The surface covered by the binder was a short loop and the helical faces beside it, on an RNA polymerase sigma factor of the Sigma-70 family from Bacillota. All structures and binding effects described here were computed, not measured, and may be mistaken.

Target sequence: MTAKDYLNRPFILNNKINDKLIKLECYKELSTSVSSPSFEEKFSGTRNLEPPFVRYLGKISDLEEEIKADYEQLEDMKKEIDAEIDKLEDPYEQLILRYRYLMFMPMNQIATKVHYTLRWTQRIHNRAIENFERVHPSSP

Starting sequence of the 70-residue minibinder: SLPENPLEYLKEVVEEAKNDPEQRKYLNHYRDTLAEAEKLKAKGKDGSKEFNEIVEDAIEAFEGIKKEEQ

This is the structural model for those sequences.
Amino acid sequence: MTAKDYLNRPFILNNKINDKLIKLECYKELSTSVSSPSFEEKFSGTRNLEPPFVRYLGKISDLEEEIKADYEQLEDMKKEIDAEIDKLEDPYEQLILRYRYLMFMPMNQIATKVHYTLRWTQRIHNRAIENFERVHPSSP
Amino acid sequence: SLPENPLEYLKEVVEEAKNDPEQRKYLNHYRDTLAEAEKLKAKGKDGSKEFNEIVEDAIEAFEGIKKEEQ
């Protein structure tokens, strides 16, 4: 696993959480559609005629637990990565990696916050990745 | 374009930035550029593309702020 692959793990998990949040919103909308169920729905599940909100309650509960677990994993992952970033000697290398990989900030916005040009920010980011690789023995 | 003595000019930029509140925000950028340019010169790479690019980047930032202060 490269340093960039390791550092990008929070962003990947964050995207999976966002996908689940969208899915949860869809289930909540469907669960509140309790007005006239379609005629086909009333007859298609004769032994298990459940209103739409009951059908989705289990799915909502399960998905909420998944999202909660994912947020806990994300926070643990960020704490782990932050501790590895602390091993770098240069405070600006640390700051740029935190903005980029823990806060998901684009490089041009990072440059504004640290008072570097975009070009210099990109150069220091690359140096930070190289130094991170040396102090983080994630793979040979 | 580059000054005749880029490293000496960068040293002047660093000293001026200490005393100008708007330039002072970029002081770490100027000092890091000077240190990197000196390392490149020690490797015989003064005048290289990499050397010229980092020096020009710092000078453009410094001159840009200086122009806005007028």

The target's loop presented H115, Y116 and T117, flanked by Y92, V114, R119, W120, R123 and R127 in helices. The binder met this aromatic, arginine-rich patch with its second and third helices. Each trial made one replacement in the current lead, which at first was the starting design.

With E50→R, the predicted association with the target deteriorated sharply. E50, in the binder's third helix, had lain against the target's R123 and formed a salt bridge with it. The variant could not be placed reliably, but setting one positive charge opposite another was a plausible cause.

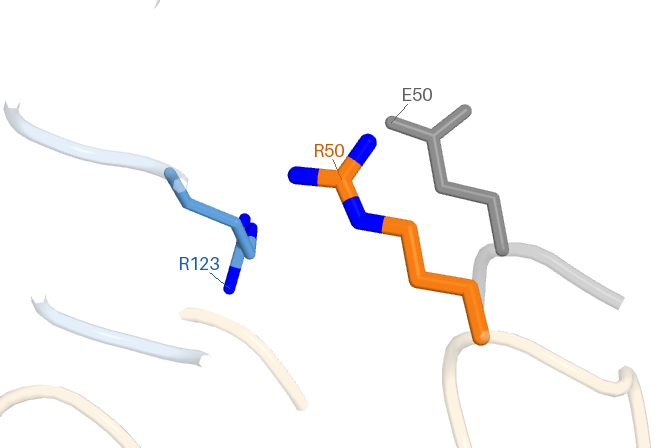
E50→R beside the target's R123, with the old side chain in gray, the new one in orange and target residues in blue. Here and below, any dashes link polar atoms that lie close in one sampled model; the text follows the consensus of the predictions, so the two can differ.

Upon D57→S, the complex was predicted to form far less readily. D57, also in the third helix, had hydrogen-bonded to the target's T117 and rested against T117 and R119. No dependable binding geometry emerged for serine, which is shorter and lacks a charge to complement the nearby arginine.

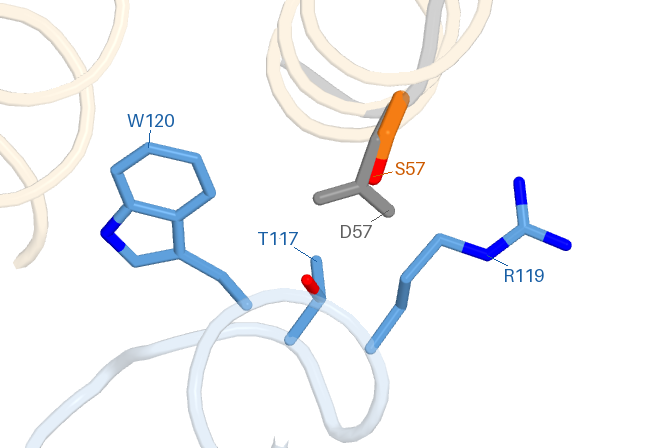
D57→S laid onto the earlier design's pose, with the target's T117, R119 and W120.

The N28→H variant was predicted to bind better and became the current lead. In the second helix, asparagine had touched the target's Y92 and hydrogen-bonded to Y116. Histidine instead hydrogen-bonded to Y92 and the backbone of V114, while fitting against Y92, H115 and Y116. The larger polar side chain apparently filled this aromatic corner more fully.

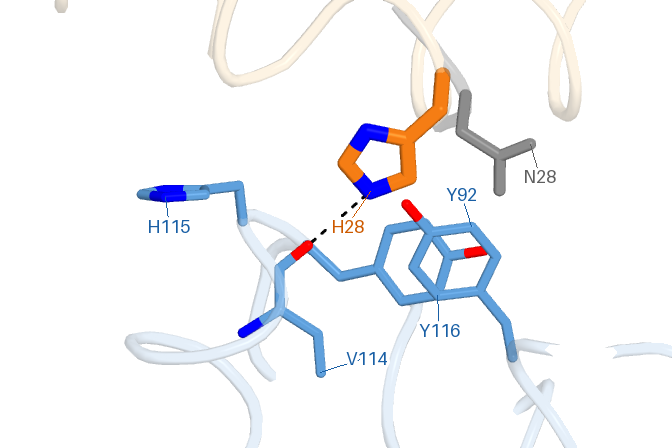
N28→H among the target's Y92, V114, H115 and Y116.

Versus the current lead, D57→W was probably the weaker binder. Tryptophan lay against the target's R119 and W120 but gave up the hydrogen bond and packing with T117. Elsewhere, the binder's I54 lost touch with R123, while H28 gained a hydrogen bond to the backbone of H115. Aromatic bulk seemed a poor exchange for a compact carboxylate.

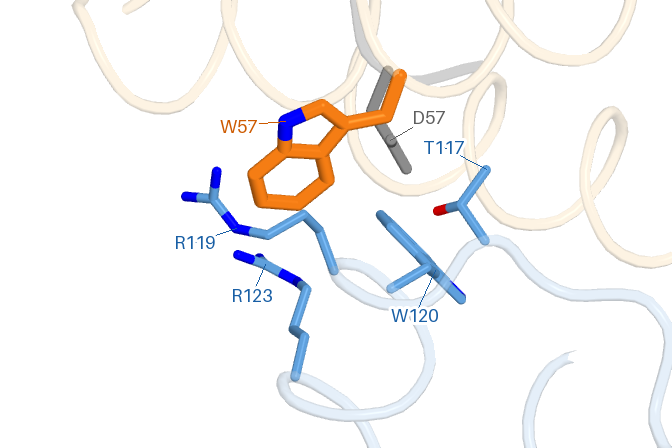
D57→W with the target's T117, R119, W120 and R123.

With E36→V, the modelled association suffered a large decline. From the second helix, glutamate had reached along the target's W120 and formed a salt bridge with R123. Valine has neither that reach nor that charge, a likely explanation, although the variant gave no trustworthy arrangement to inspect.

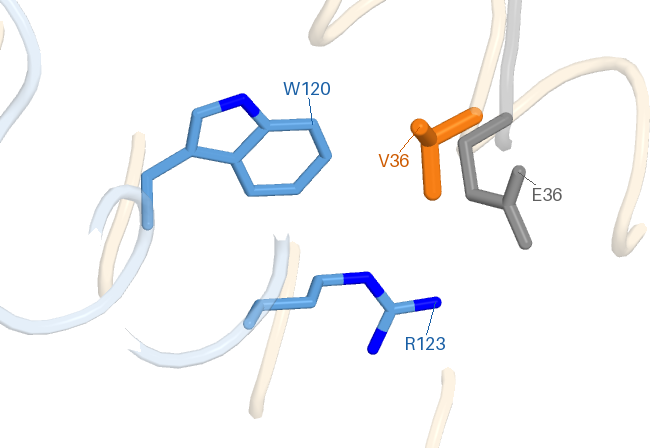
E36→V laid onto the earlier design's pose, with the target's W120 and R123.

Upon Y26→N, the complex was expected to form less readily. The second-helix tyrosine had packed against the target's H115 and Y116, whereas asparagine only grazed H115. The binder's D32 and E36 gained salt bridges to R127, but these apparently could not make up for the missing ring.

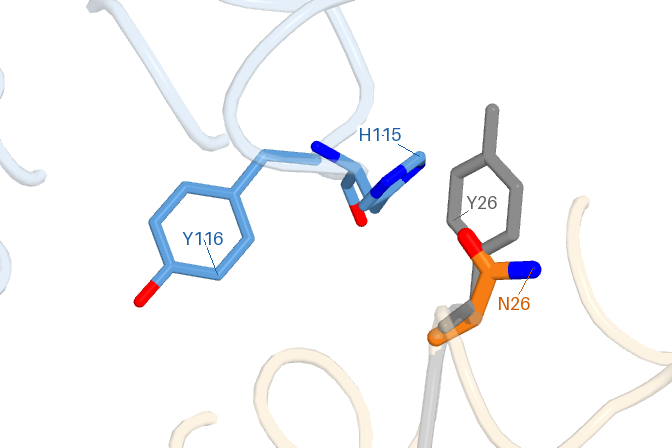
Y26→N beside the target's H115 and Y116.

The K25→H variant was predicted to bind about as well as the current lead, which was retained. Both side chains leaned on the target's H115 from the second helix, suggesting that this contact did not depend on lysine's charge.

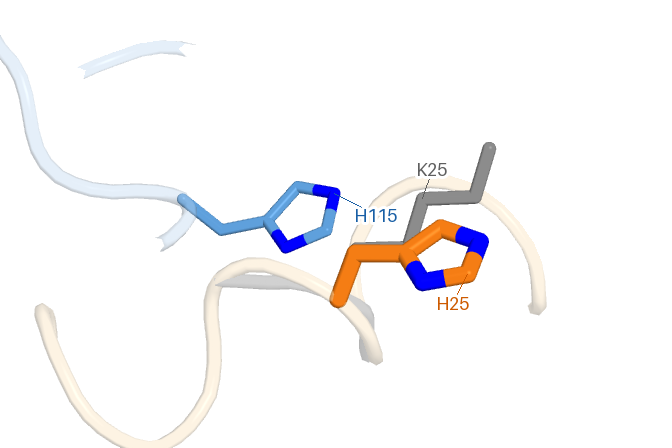
K25→H next to the target's H115.

Relative to the current lead, E36→Q was predicted to be the weaker binder. Glutamine lost the salt bridge to the target's R123 and merely brushed W120 and R127. The binder's H28 also shifted, losing its hydrogen bonds to Y92 and V114 and its packing on H115 while gaining a bond to Y116, and D32 paired with R127. Since glutamine preserves the length of glutamate, the result pointed to a role for the charge, with valine's steeper decline suggesting that length or polarity counted too.

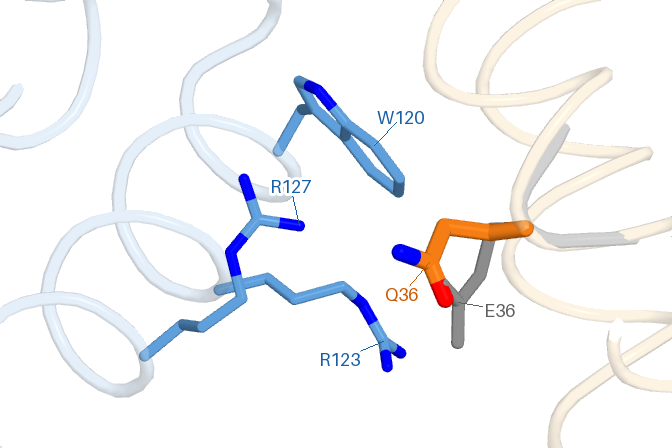
E36→Q with the target's W120, R123 and R127.

With D57→E, the computed association deteriorated. Glutamate kept the hydrogen bond to the target's T117 and the packing on T117 and R119, and even added a bond to the backbone of W120. These contacts did not explain the decline, though the longer, more flexible chain may have been costlier to hold in place.

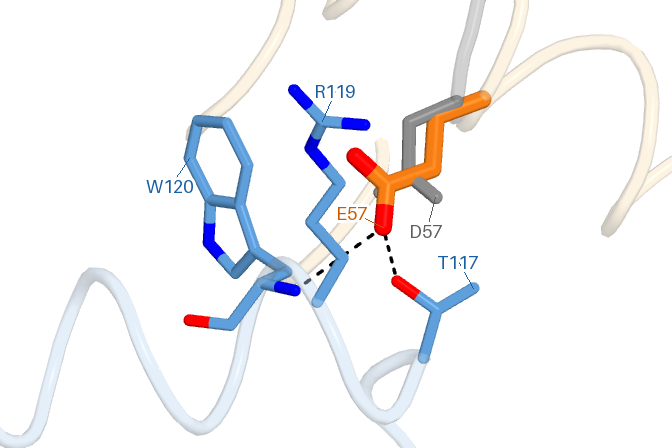
D57→E near the target's T117, R119 and W120.

Upon E53→P, the complex was predicted to form about as readily, and the replacement was not kept. Both residues, in the third helix, only skimmed the target's R119. The binder's H28 gained a hydrogen bond to the backbone of H115, while E50 lost its salt bridge to R123 and I54 its packing there. Proline often disturbs helices, yet no net penalty appeared. The tolerated loss of that bridge hinted that E50→R had done more than remove an attraction.

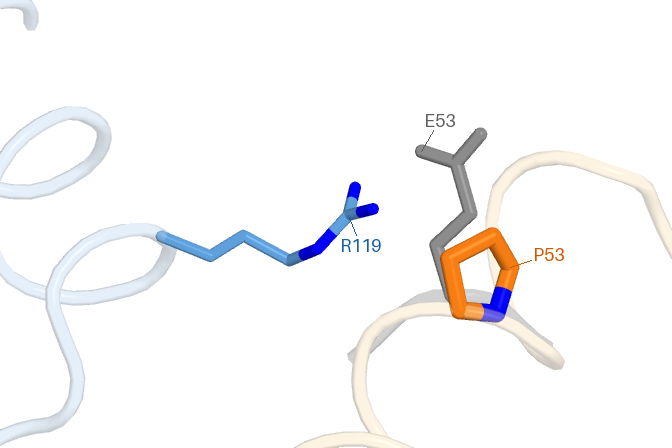
E53→P beside the target's R119.

The A61→D variant was predicted to bind far worse than the current lead. Alanine, in the third helix, had made only glancing contact with the target's T117, and the variant had no reliable bound geometry. A second carboxylate one turn from the binder's D57 may have repelled it, or been costly to strip of water.

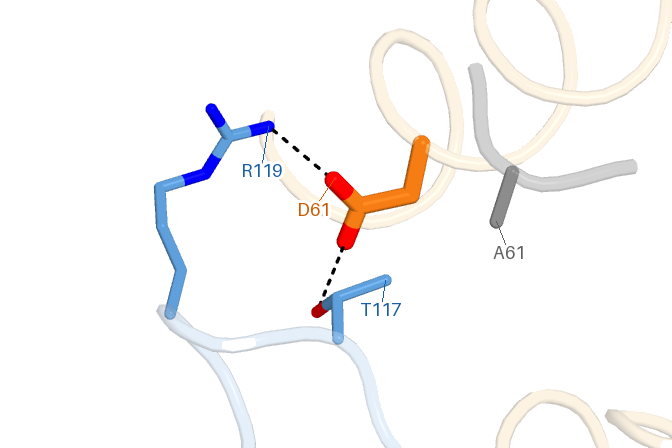
A61→D with the target's T117 and R119.

Versus the current lead, T33→V was probably the stronger binder, and it was carried forward alongside H28. Threonine, in the second helix, had scarcely reached the target's W120, whereas valine packed against it. Exchanging a hydroxyl for a methyl preserves the branched shape and presumably offered the indole a better nonpolar partner. The gain came although the binder's Y26 lost its contact with Y116.

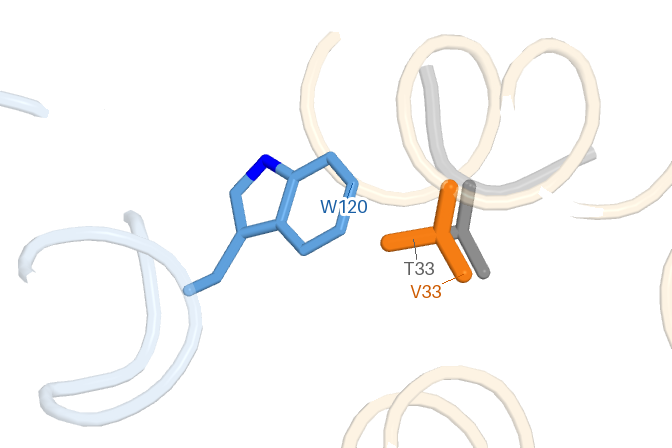
T33→V against the target's W120.

With R24→K, the predicted association held, and the current lead stayed in place. Neither residue made lasting contact with the target from this second-helix position, and the positive charge was conserved.

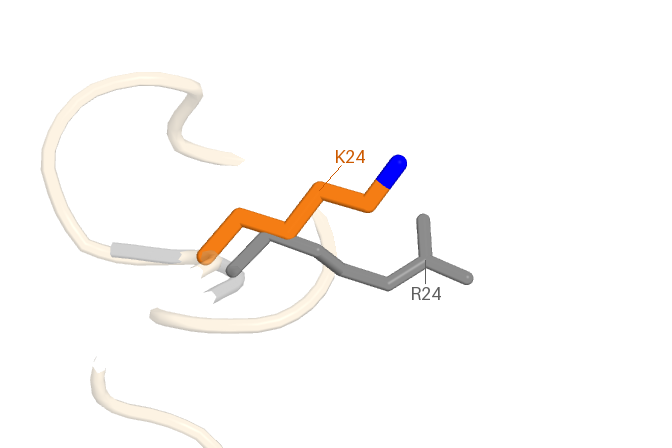
R24→K, with no target residue close enough to be drawn.

Upon I54→M, the complex was expected to form about as readily, so isoleucine remained. From the third helix it had touched the target's W120 and R123, while methionine touched only W120. Nonpolar cover for the tryptophan seemed to be the more important part of this position's role.

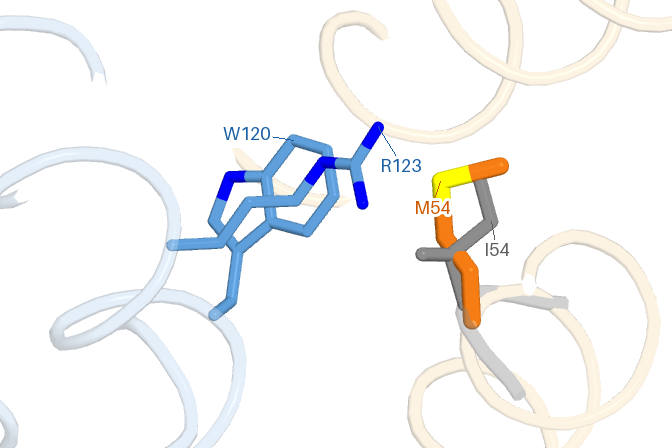
I54→M with the target's W120 and R123.

The H28→K variant was judged equivalent in predicted binding and was not adopted. Lysine still lay against the target's Y92 but lacked histidine's hydrogen bonds to Y92 and V114 and its contacts with H115 and Y116. This cautioned against crediting the earlier gain to those particular bonds. Histidine and lysine both extend farther than asparagine, and a fuller fit against Y92 might have served in either case.

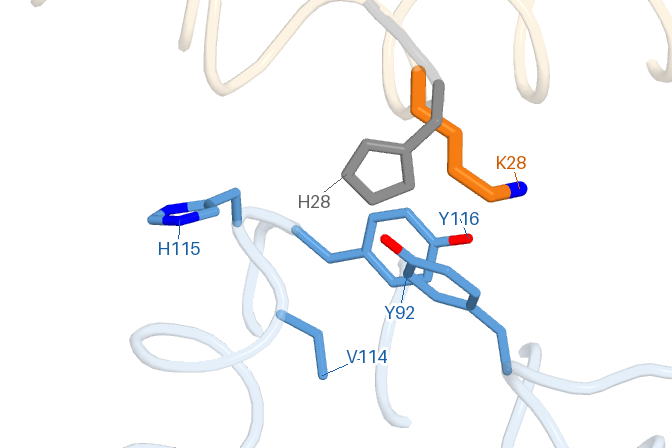
H28→K among the target's Y92, V114, H115 and Y116.

Against the current lead, now carrying V33, D57→E was again predicted to be the weaker binder. Glutamate reproduced aspartate's hydrogen bond to the target's T117 and its packing on T117 and R119, so the contacts again offered no explanation. Together with serine and tryptophan, it suggested that the site favored both the charge and the exact length of aspartate.

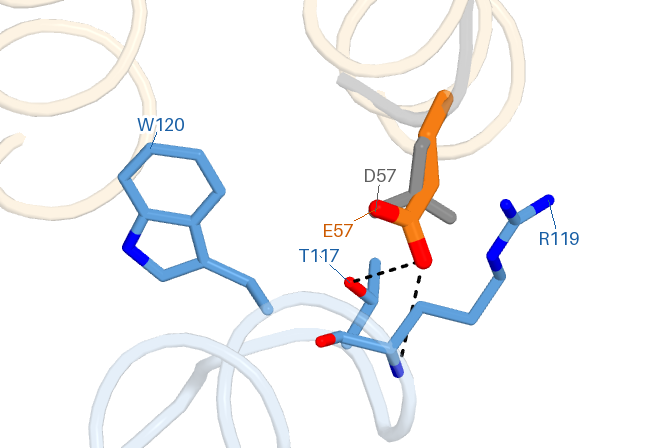
D57→E with the target's T117, R119 and W120.

With A61→H, the predicted association improved, and the variant became the current lead. Histidine packed against the target's T117, which alanine had hardly reached. The position evidently had room for a larger, mostly neutral side chain, which made charge a likelier reason than size for the earlier result with aspartate.

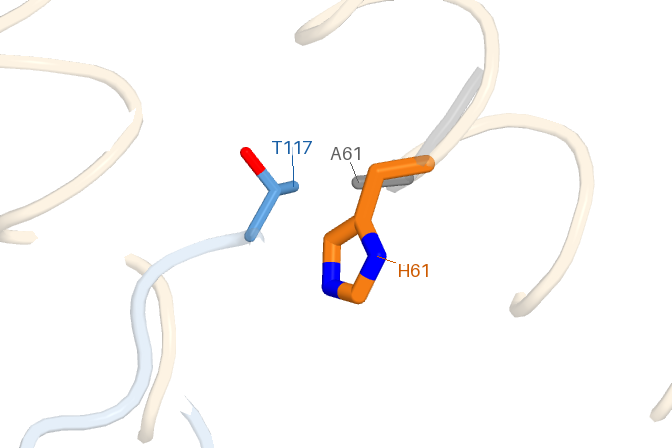
A61→H against the target's T117.

Upon D32→A, the complex was predicted to form about as readily, and aspartate was retained. In the second helix, D32 had hydrogen-bonded to the target's Y116 and rested on W120, and alanine kept only the latter contact. The hydrogen bond seemed to contribute little net benefit, perhaps because making it meant giving up bonds to water.

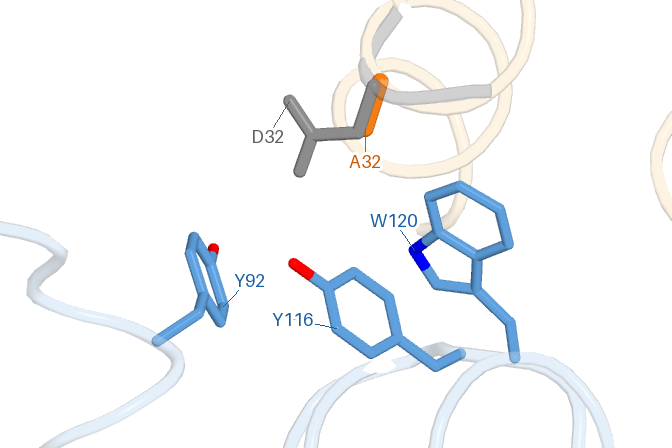
D32→A with the target's Y92, Y116 and W120.

The best design overall carried N28→H/T33→V/A61→H and was predicted to bind far better than the starting design, with a confidently modelled interface.

Final sequence: SLPENPLEYLKEVVEEAKNDPEQRKYLHHYRDVLAEAEKLKAKGKDGSKEFNEIVEDAIEHFEGIKKEEQ

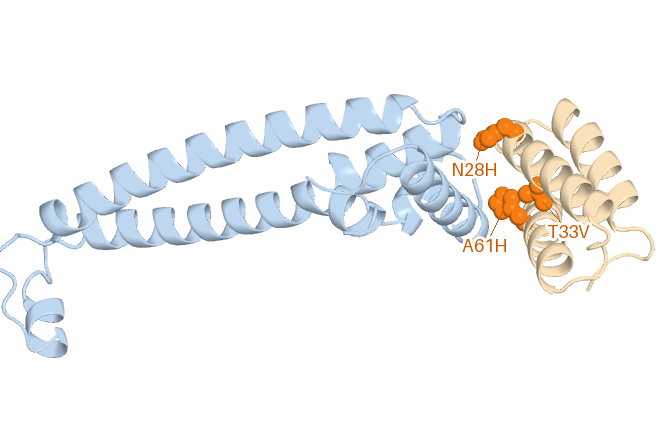
The whole final complex, with the target in pale blue, the binder in pale orange and the side chains that differ from the start as orange spheres.

For this target, the predictions favored a binder that covered the aromatic residues and placed acids beside the arginines. The binder's E36 and E50 paired with the target's R123, and D57 held T117 next to R119. Glutamate was preferred at 36 and aspartate specifically at 57. E53 also formed a salt bridge with R119 in the final model, although its earlier replacement had been tolerated.

Around the target's W120, the predictions favored nonpolar side chains, with valine at binder position 33 and isoleucine or methionine at 54. Along the loop they favored a ring at 26, where tyrosine met both H115 and Y116 in the final model, histidine or lysine at 28 against Y92, and histidine at 61 against T117. The binder's H29 touched Y116, T117 and W120 but was never varied, and positions 24, 25 and 32 accepted the replacements tried.

The changes to avoid, by these predictions, were a positive charge at binder position 50, loss of the acid at 36, shortening or enlarging D57, a small polar residue at 26 and aspartate at 61. Additional hydrogen bonds and salt bridges did not reliably improve predicted binding, and the gains came with closer packing against the target's aromatic residues and loop.